# Side-chain swaps in a minibinder for an iron-sulfur cluster assembly protein

Target, an iron-sulfur cluster assembly protein from Chloroflexota: MVGIEIVLKAKPTLFSKPEIMIDEKRVYDALRTVYDPEFTMDIVELNMVKRVEIEGTRVIVDLVLTTPFCPMAPFIKLKVERAIRQAIPEVTEVVTHVLDEKWDPPDVLGPMEMVYPDFVNAQPLT

Starting minibinder: QDLEEYRVILDMFPTLVAMRPYLRVRREAGARELARFEREFRRVARRAERTGDYESLLRVFVDMWRFVRRIAAQL

Computed backbone of the complex, before any changes:
Amino acid sequence: MVGIEIVLKAKPTLFSKPEIMIDEKRVYDALRTVYDPEFTMDIVELNMVKRVEIEGTRVIVDLVLTTPFCPMAPFIKLKVERAIRQAIPEVTEVVTHVLDEKWDPPDVLGPMEMVYPDFVNAQPLT
Amino acid sequence: QDLEEYRVILDMFPTLVAMRPYLRVRREAGARELARFEREFRRVARRAERTGDYESLLRVFVDMWRFVRRIAAQL
């Protein structure tokens, strides 16, 4: 790779990547400002963020929602996209995938039947 | 940002209403309470359109969703 400023003009291979790179920590910091509407915790603390991938200026976020078919998925996806774009102006694209996986709640929530009754849902109606 | 959030919340409402048949509202009390939430959501949505208070609209939606989930856990 060519040196920083001595990068060959034909191909700036020594500094082919921007020095200010989108990194995973910046993305997670942005995601910590996003709250699930049902909880007082951010989606990172809720263990809803399974994966962050960075492809140049494109950020991909894989989410697991707290319930299957959560009707608030569009709202959460909007908040994720906005939080990342606002915190990281270099980002040109945010892609949010809602995974078909079961949520693994964080220990800080305590007994799940006390916080989220349908997490262990097998009880019939009376 | 605000207007887009409002429209997203409004667009989520039909999805939640469509879940009613799958919840099998078992008793007249359950059906009345769902109807109350639907009326409250519509009322708050009209007010939010005038005032921009979509936080209250989101709260009503969340309360309705919590009720729906509680019924579903009992089914």

All structures and binding effects described here were computed by a predictive model, not measured in a laboratory.

## Mutant 1

The binder swaps L23I/F61W/F67Y were predicted to weaken binding. The mutant could not be placed reliably on the target. Of the original residues, only F61 in helix 4 had made steady contact, resting against target P71 and M72. Tryptophan may have been too bulky there, although the other swaps could have contributed.

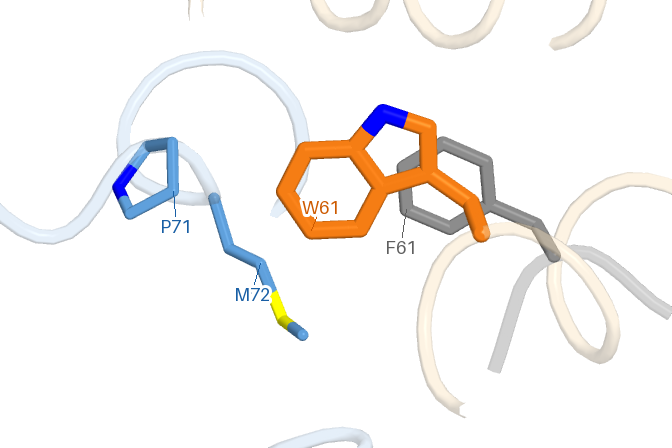
F61W beside target P71 and M72, with the old side chain gray, the new one orange and target residues blue. Only one of the repeated predictions is pictured each time, with dashes for its possible hydrogen bonds; the text goes by what most predictions agree on, which may be fewer bonds.

## Mutant 2

With W65N/L75W, predicted affinity fell sharply. Binder W65, in helix 4, had hydrogen-bonded to target E38 and lain against T67, P71 and M72, whereas the terminal L75 had only grazed the target. No dependable complex emerged, but a small, polar asparagine probably could not cover the surface that the ring had.

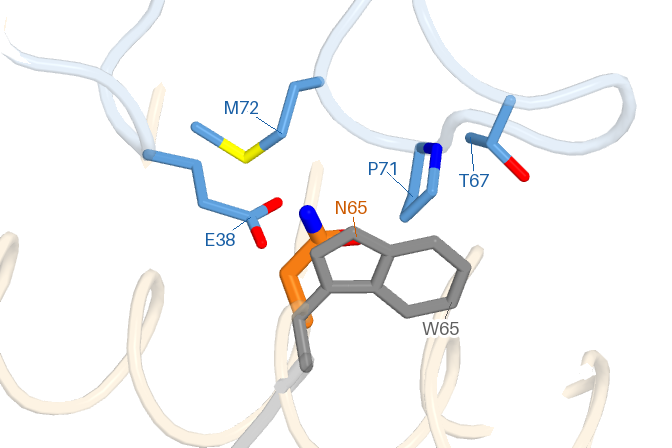
W65N with target E38, T67, P71 and M72.

## Mutant 3

E5D/F61V/R69D was predicted to be highly damaging, and its binding mode was left uncertain. Binder E5, in helix 1, had formed salt bridges with target K79 and R82, and R69, in helix 4, with target E38 and D118. Aspartate shortened the first side chain and reversed the charge of the second, plausibly turning attraction into repulsion. Valine also removed the ring at 61.

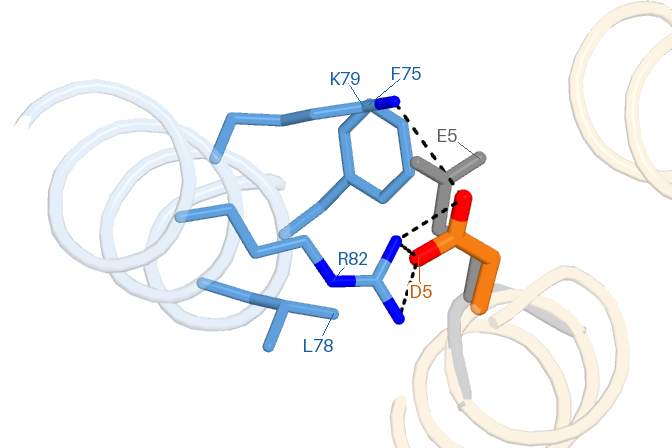
E5D with target F75, L78, K79 and R82.

## Mutant 4

M12F/L75Q underperformed badly in silico. In helix 1, the binder's flexible M12 had fitted against target M72, P74 and F75. A rigid ring may have suited that space poorly, but without a trustworthy model of the complex, the peripheral swap at 75 could not be cleared.

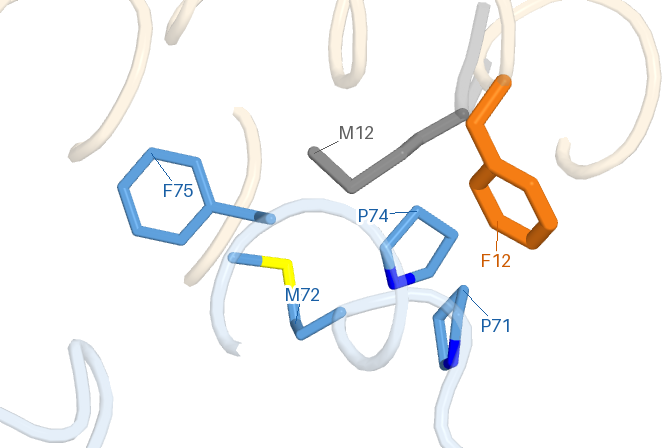
M12F with target P71, M72, P74 and F75.

## Mutant 5

F61V/Q74L/L75M was predicted to be deleterious. Binder V61 lost target P71 and only brushed M72, the new residues at 74 and 75 lost their predecessors' faint contacts, and the binder shifted. Together with mutant 1, this suggested that valine was too small at 61 and tryptophan too large, though neither was tested alone.

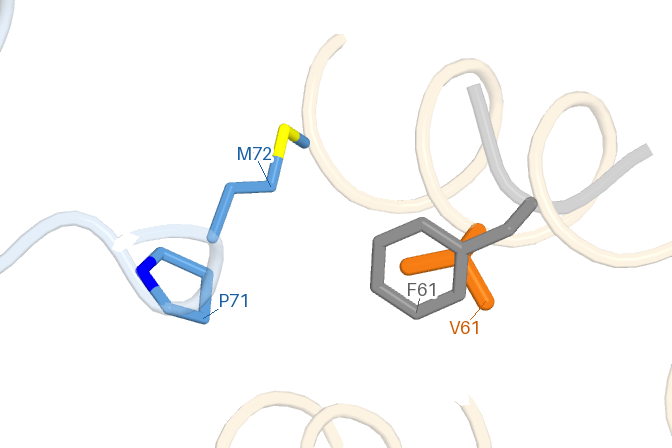
F61V with target P71 and M72.

## Mutant 6

Predicted affinity fell with I9T/R26A. In helix 1, binder I9 had leaned on target F75, which the smaller, more polar threonine scarcely reached. Binder L58 also lost target P37. Since position 26 in helix 2 made no lasting contact either way, reduced hydrophobic burial was the likelier cause.

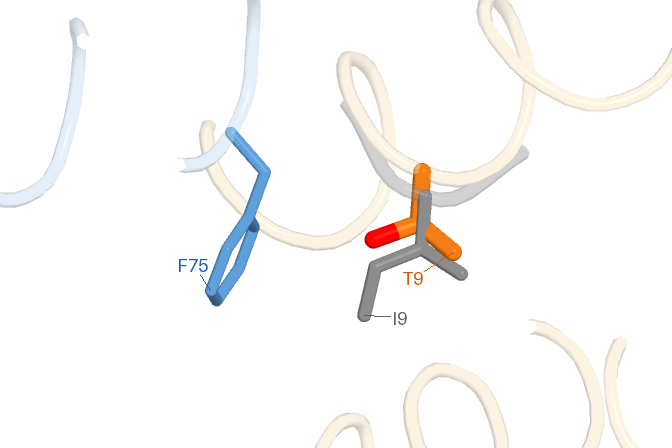
I9T with target F75.

## Mutant 7

E4Q/M12I, both in helix 1, was predicted to weaken binding. Binder Q4 still touched target L78 but, being uncharged, gave up the salt bridge to R82. Binder I12, shorter and more branched than methionine, kept target M72 and P74 but lost F75. Either loss could have mattered.

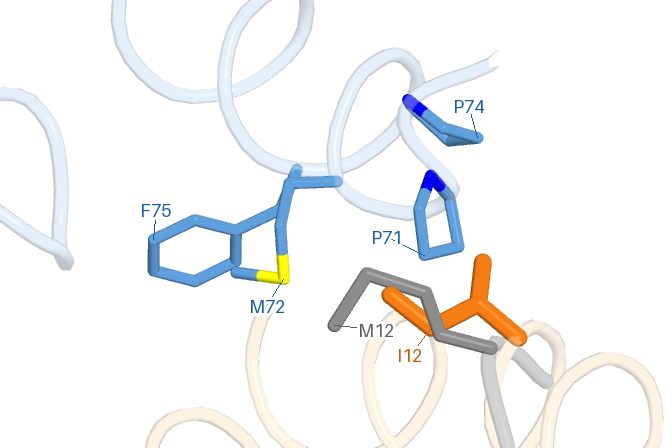
M12I with target P71, M72, P74 and F75.

## Mutant 8

V8L/W65F/I71R was predicted to be highly advantageous. Binder F65 gave up the hydrogen bond to target E38, yet still lay against E38, T67, P71 and M72 and now reached F119. In helix 1, binder L8 kept target P74 and L78 but left F75, while R71 in helix 4 made no steady contact.

The binder settled into a new position, bringing its M19 against target P71 and F119 and its A18 into a backbone hydrogen bond with target L125. The smaller ring may have allowed a closer fit, but no swap was isolated. All three were carried forward in the new working design.

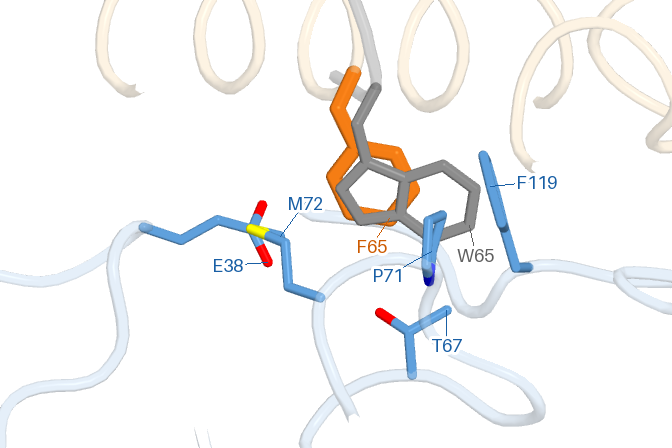
W65F with target E38, T67, P71, M72 and F119.

## Mutant 9

Against this working design, E4F/I9P/R20W was predicted to be severely deleterious. No convincing complex was found. Binder F4 could not pair with target R82, and proline, lacking a backbone NH, probably distorted helix 1 beside target F75. In helix 2, binder R20 had touched target L125 and made a backbone hydrogen bond with Q123, but the effect of tryptophan there was unclear.

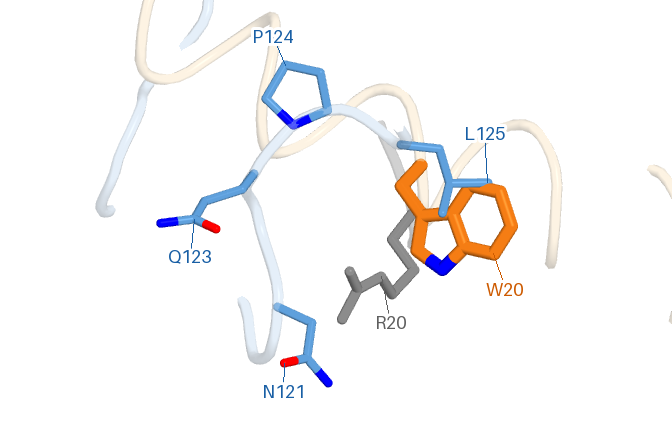
R20W, overlaid on the working design's pose, with target N121, Q123, P124 and L125.

## Mutant 10

T15A/Y54N was predicted to be beneficial. Binder A15, in helix 1, touched target P71 just as threonine had, and position 54 in helix 4 stayed clear of the target. Binder A18 even lost its hydrogen bond to target L125, so the contacts did not explain the gain. Alanine's preference for helices may have helped. Both swaps joined the working design.

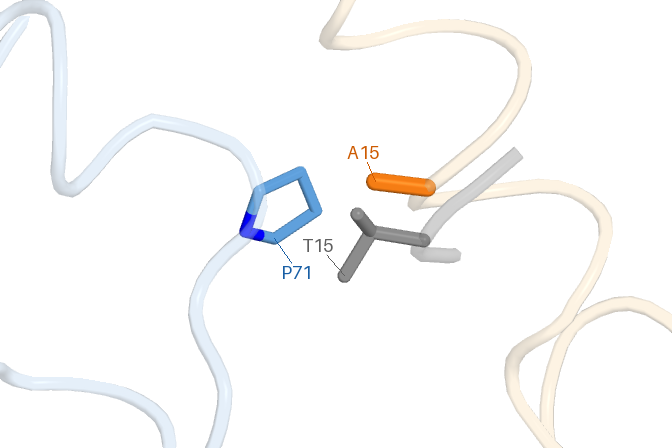
T15A with target P71.

## Mutant 11

E4D/R24M/L58V was predicted to weaken binding greatly. The shorter D4 of the binder only skimmed target L78 and R82, so retaining the charge did not retain the salt bridge. In helix 2, methionine abolished the pairing of binder R24 with target D118. In helix 4, binder V58 kept target F75 but fell short of P37. The penalty may have been cumulative.

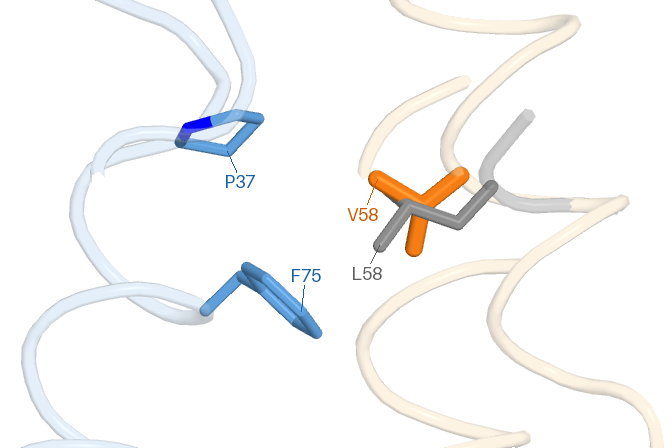
L58V with target P37 and F75.

## Mutant 12

Predicted affinity dropped steeply with M12Q/A18R/F65M. Binder Q12 lost target M72 and F75, putting a polar amide beside P71 and P74. Binder M65 lost target T67, and R18, at the end of helix 1, made no stable contact. The binder shifted, perhaps because neither glutamine nor a ringless methionine matched this largely nonpolar surface.

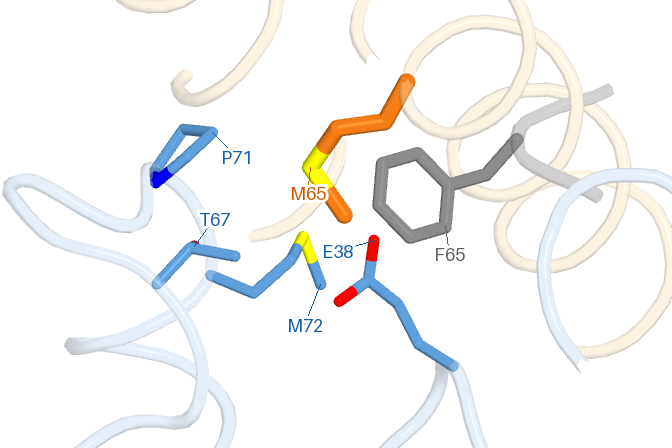
F65M with target E38, T67, P71 and M72.

## Mutant 13

A18I/F65V underperformed by a wide margin in silico, and its placement was unreliable. Binder A18 had only brushed target L125, whereas F65 had stretched from target E38 to M72. Valine was probably too small to replace that ring, although isoleucine may also have crowded position 18.

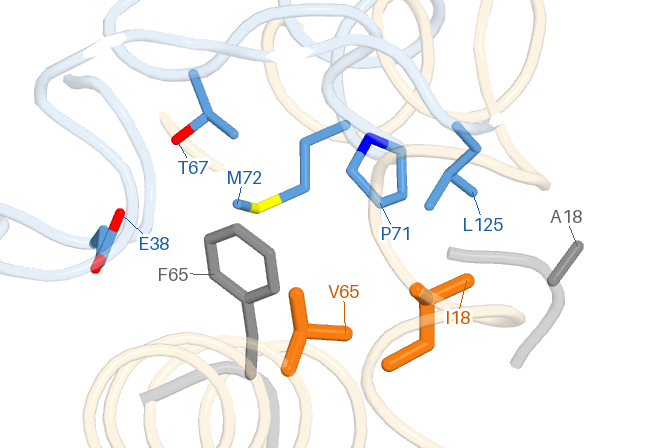
F65V and A18I, overlaid on the working design's pose, with target E38, T67, P71, M72 and L125.

## Mutant 14

I9L/L58Y/F65Y was predicted to be very damaging. Binder L9 and Y58 both still met target F75, but Y58 lost P37. Binder Y65 kept target P71 and M72 while losing E38 and T67, and the pose changed. An aromatic ring at 65 thus did not guarantee the same fit. Its added hydroxyl, or the bulk at 58, may have displaced helix 4.

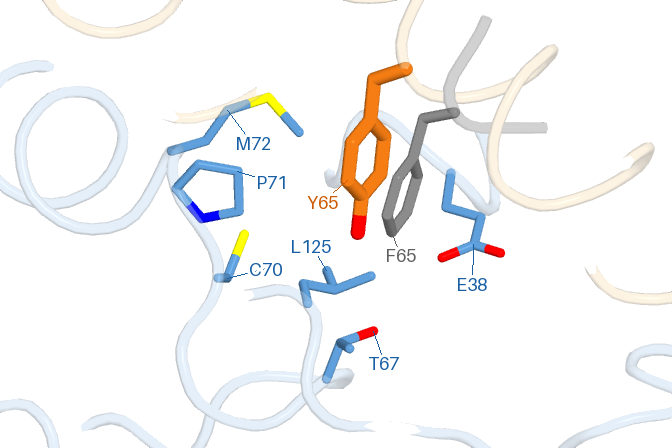
F65Y with target E38, T67, C70, P71, M72 and L125.

## Mutant 15

With E5P/V62Q, predicted affinity fell a long way. Binder P5 touched target L78 but lost F75 and the salt bridge to K79, and it may have strained helix 1. In helix 4, binder Q62 kept target P37 but traded E38 for M72. Neighboring L58 and F65 lost target P37 and T67, respectively, suggesting a wider disturbance.

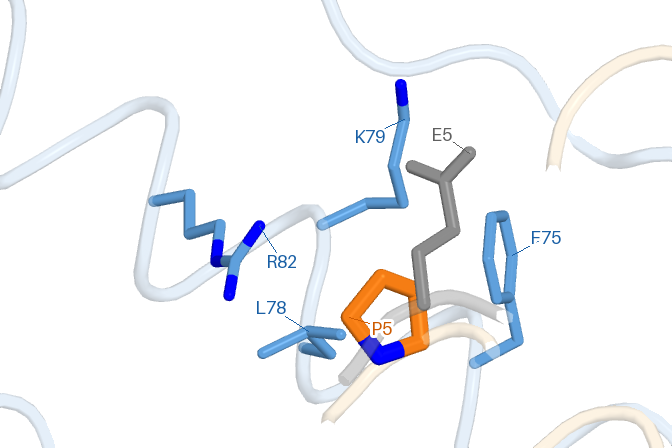
E5P with target F75, L78, K79 and R82.

## Mutant 16

L58W/R69A was predicted to be strongly deleterious. Binder A69 stayed against target Y116 and F119 but could not form a salt bridge with E38. Binder W58 added target M72 to P37 and F75, yet binder F61, V62 and F65 each lost contact with part of the target. The large ring may have gained its reach at its neighbors' expense.

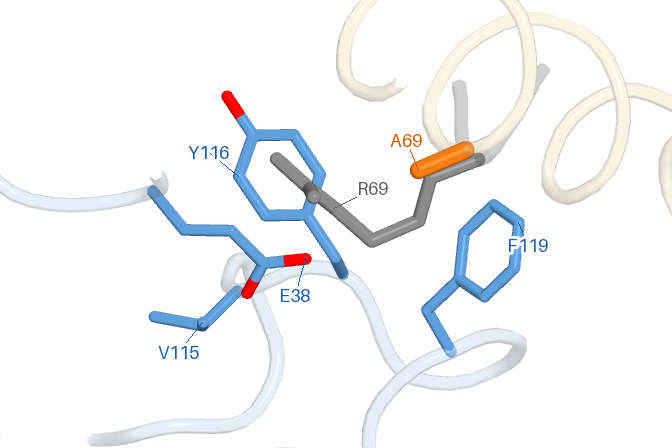
R69A with target E38, V115, Y116 and F119.

## Mutant 17

E4K/A18L was predicted to weaken binding drastically. The complex could not be modelled with confidence. Lysine put a positive charge where binder E4 had paired with target R82, making repulsion a reasonable inference. Leucine at 18 may have contributed, since every mutant that enlarged this alanine had fared poorly.

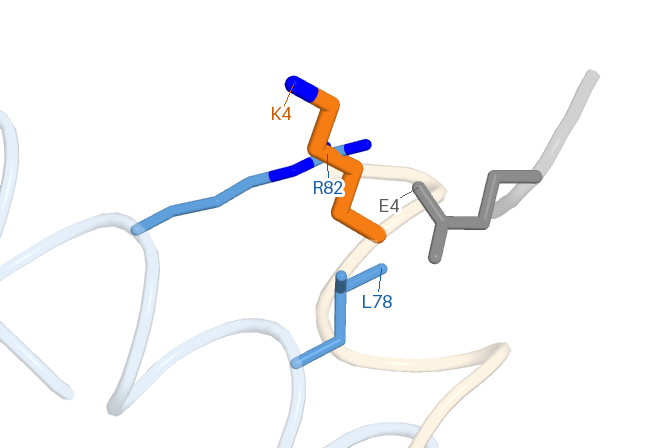
E4K, overlaid on the working design's pose, with target L78 and R82.

## The final design and what the target wants

The best design overall was mutant 10, which carried V8L/T15A/Y54N/W65F/I71R. It far outperformed the starting binder in silico, and its interface was predicted with confidence.

Final sequence: QDLEEYRLILDMFPALVAMRPYLRVRREAGARELARFEREFRRVARRAERTGDNESLLRVFVDMFRFVRRRAAQL

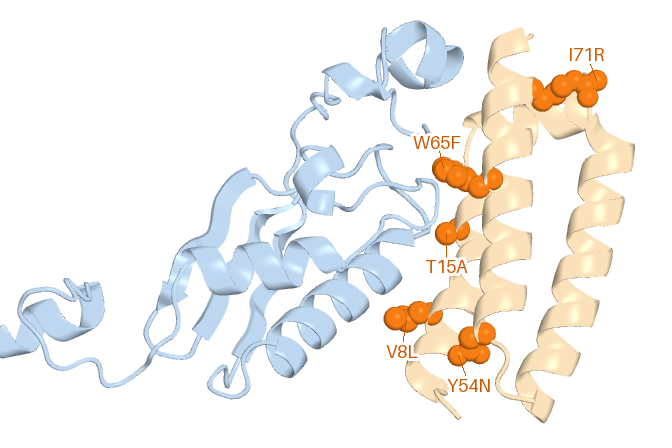
The whole final complex, with the target pale blue, the binder pale orange and side chains that differ from the start as orange spheres.

The predictions favored a closely fitted hydrophobic center built from binder helices 1 and 4. Binder L8, I9 and M12 covered target P71, M72, P74, F75 and L78, with A15 and M19 also meeting P71. Medium-sized aliphatic residues at binder 58 and 62 suited target P37, and phenylalanines at 61 and 65 suited target P71 and M72.

Around that center, the predictions favored long side chains of complementary charge: glutamates at binder 4 and 5 for target R82 and K79, and arginines at binder 24 and 69 for target D118 and E38. Binder D2 also paired with target R82, and binder R66 hydrogen-bonded to the backbone of target E38.

They disfavored shortening, neutralizing or reversing the tested charges, putting proline in helix 1, placing polar residues in the center, resizing 58 or 61, and enlarging 18. At 65, the best-performing mutants carried phenylalanine. Because every mutant combined swaps, these preferences remain inferences about the individual positions.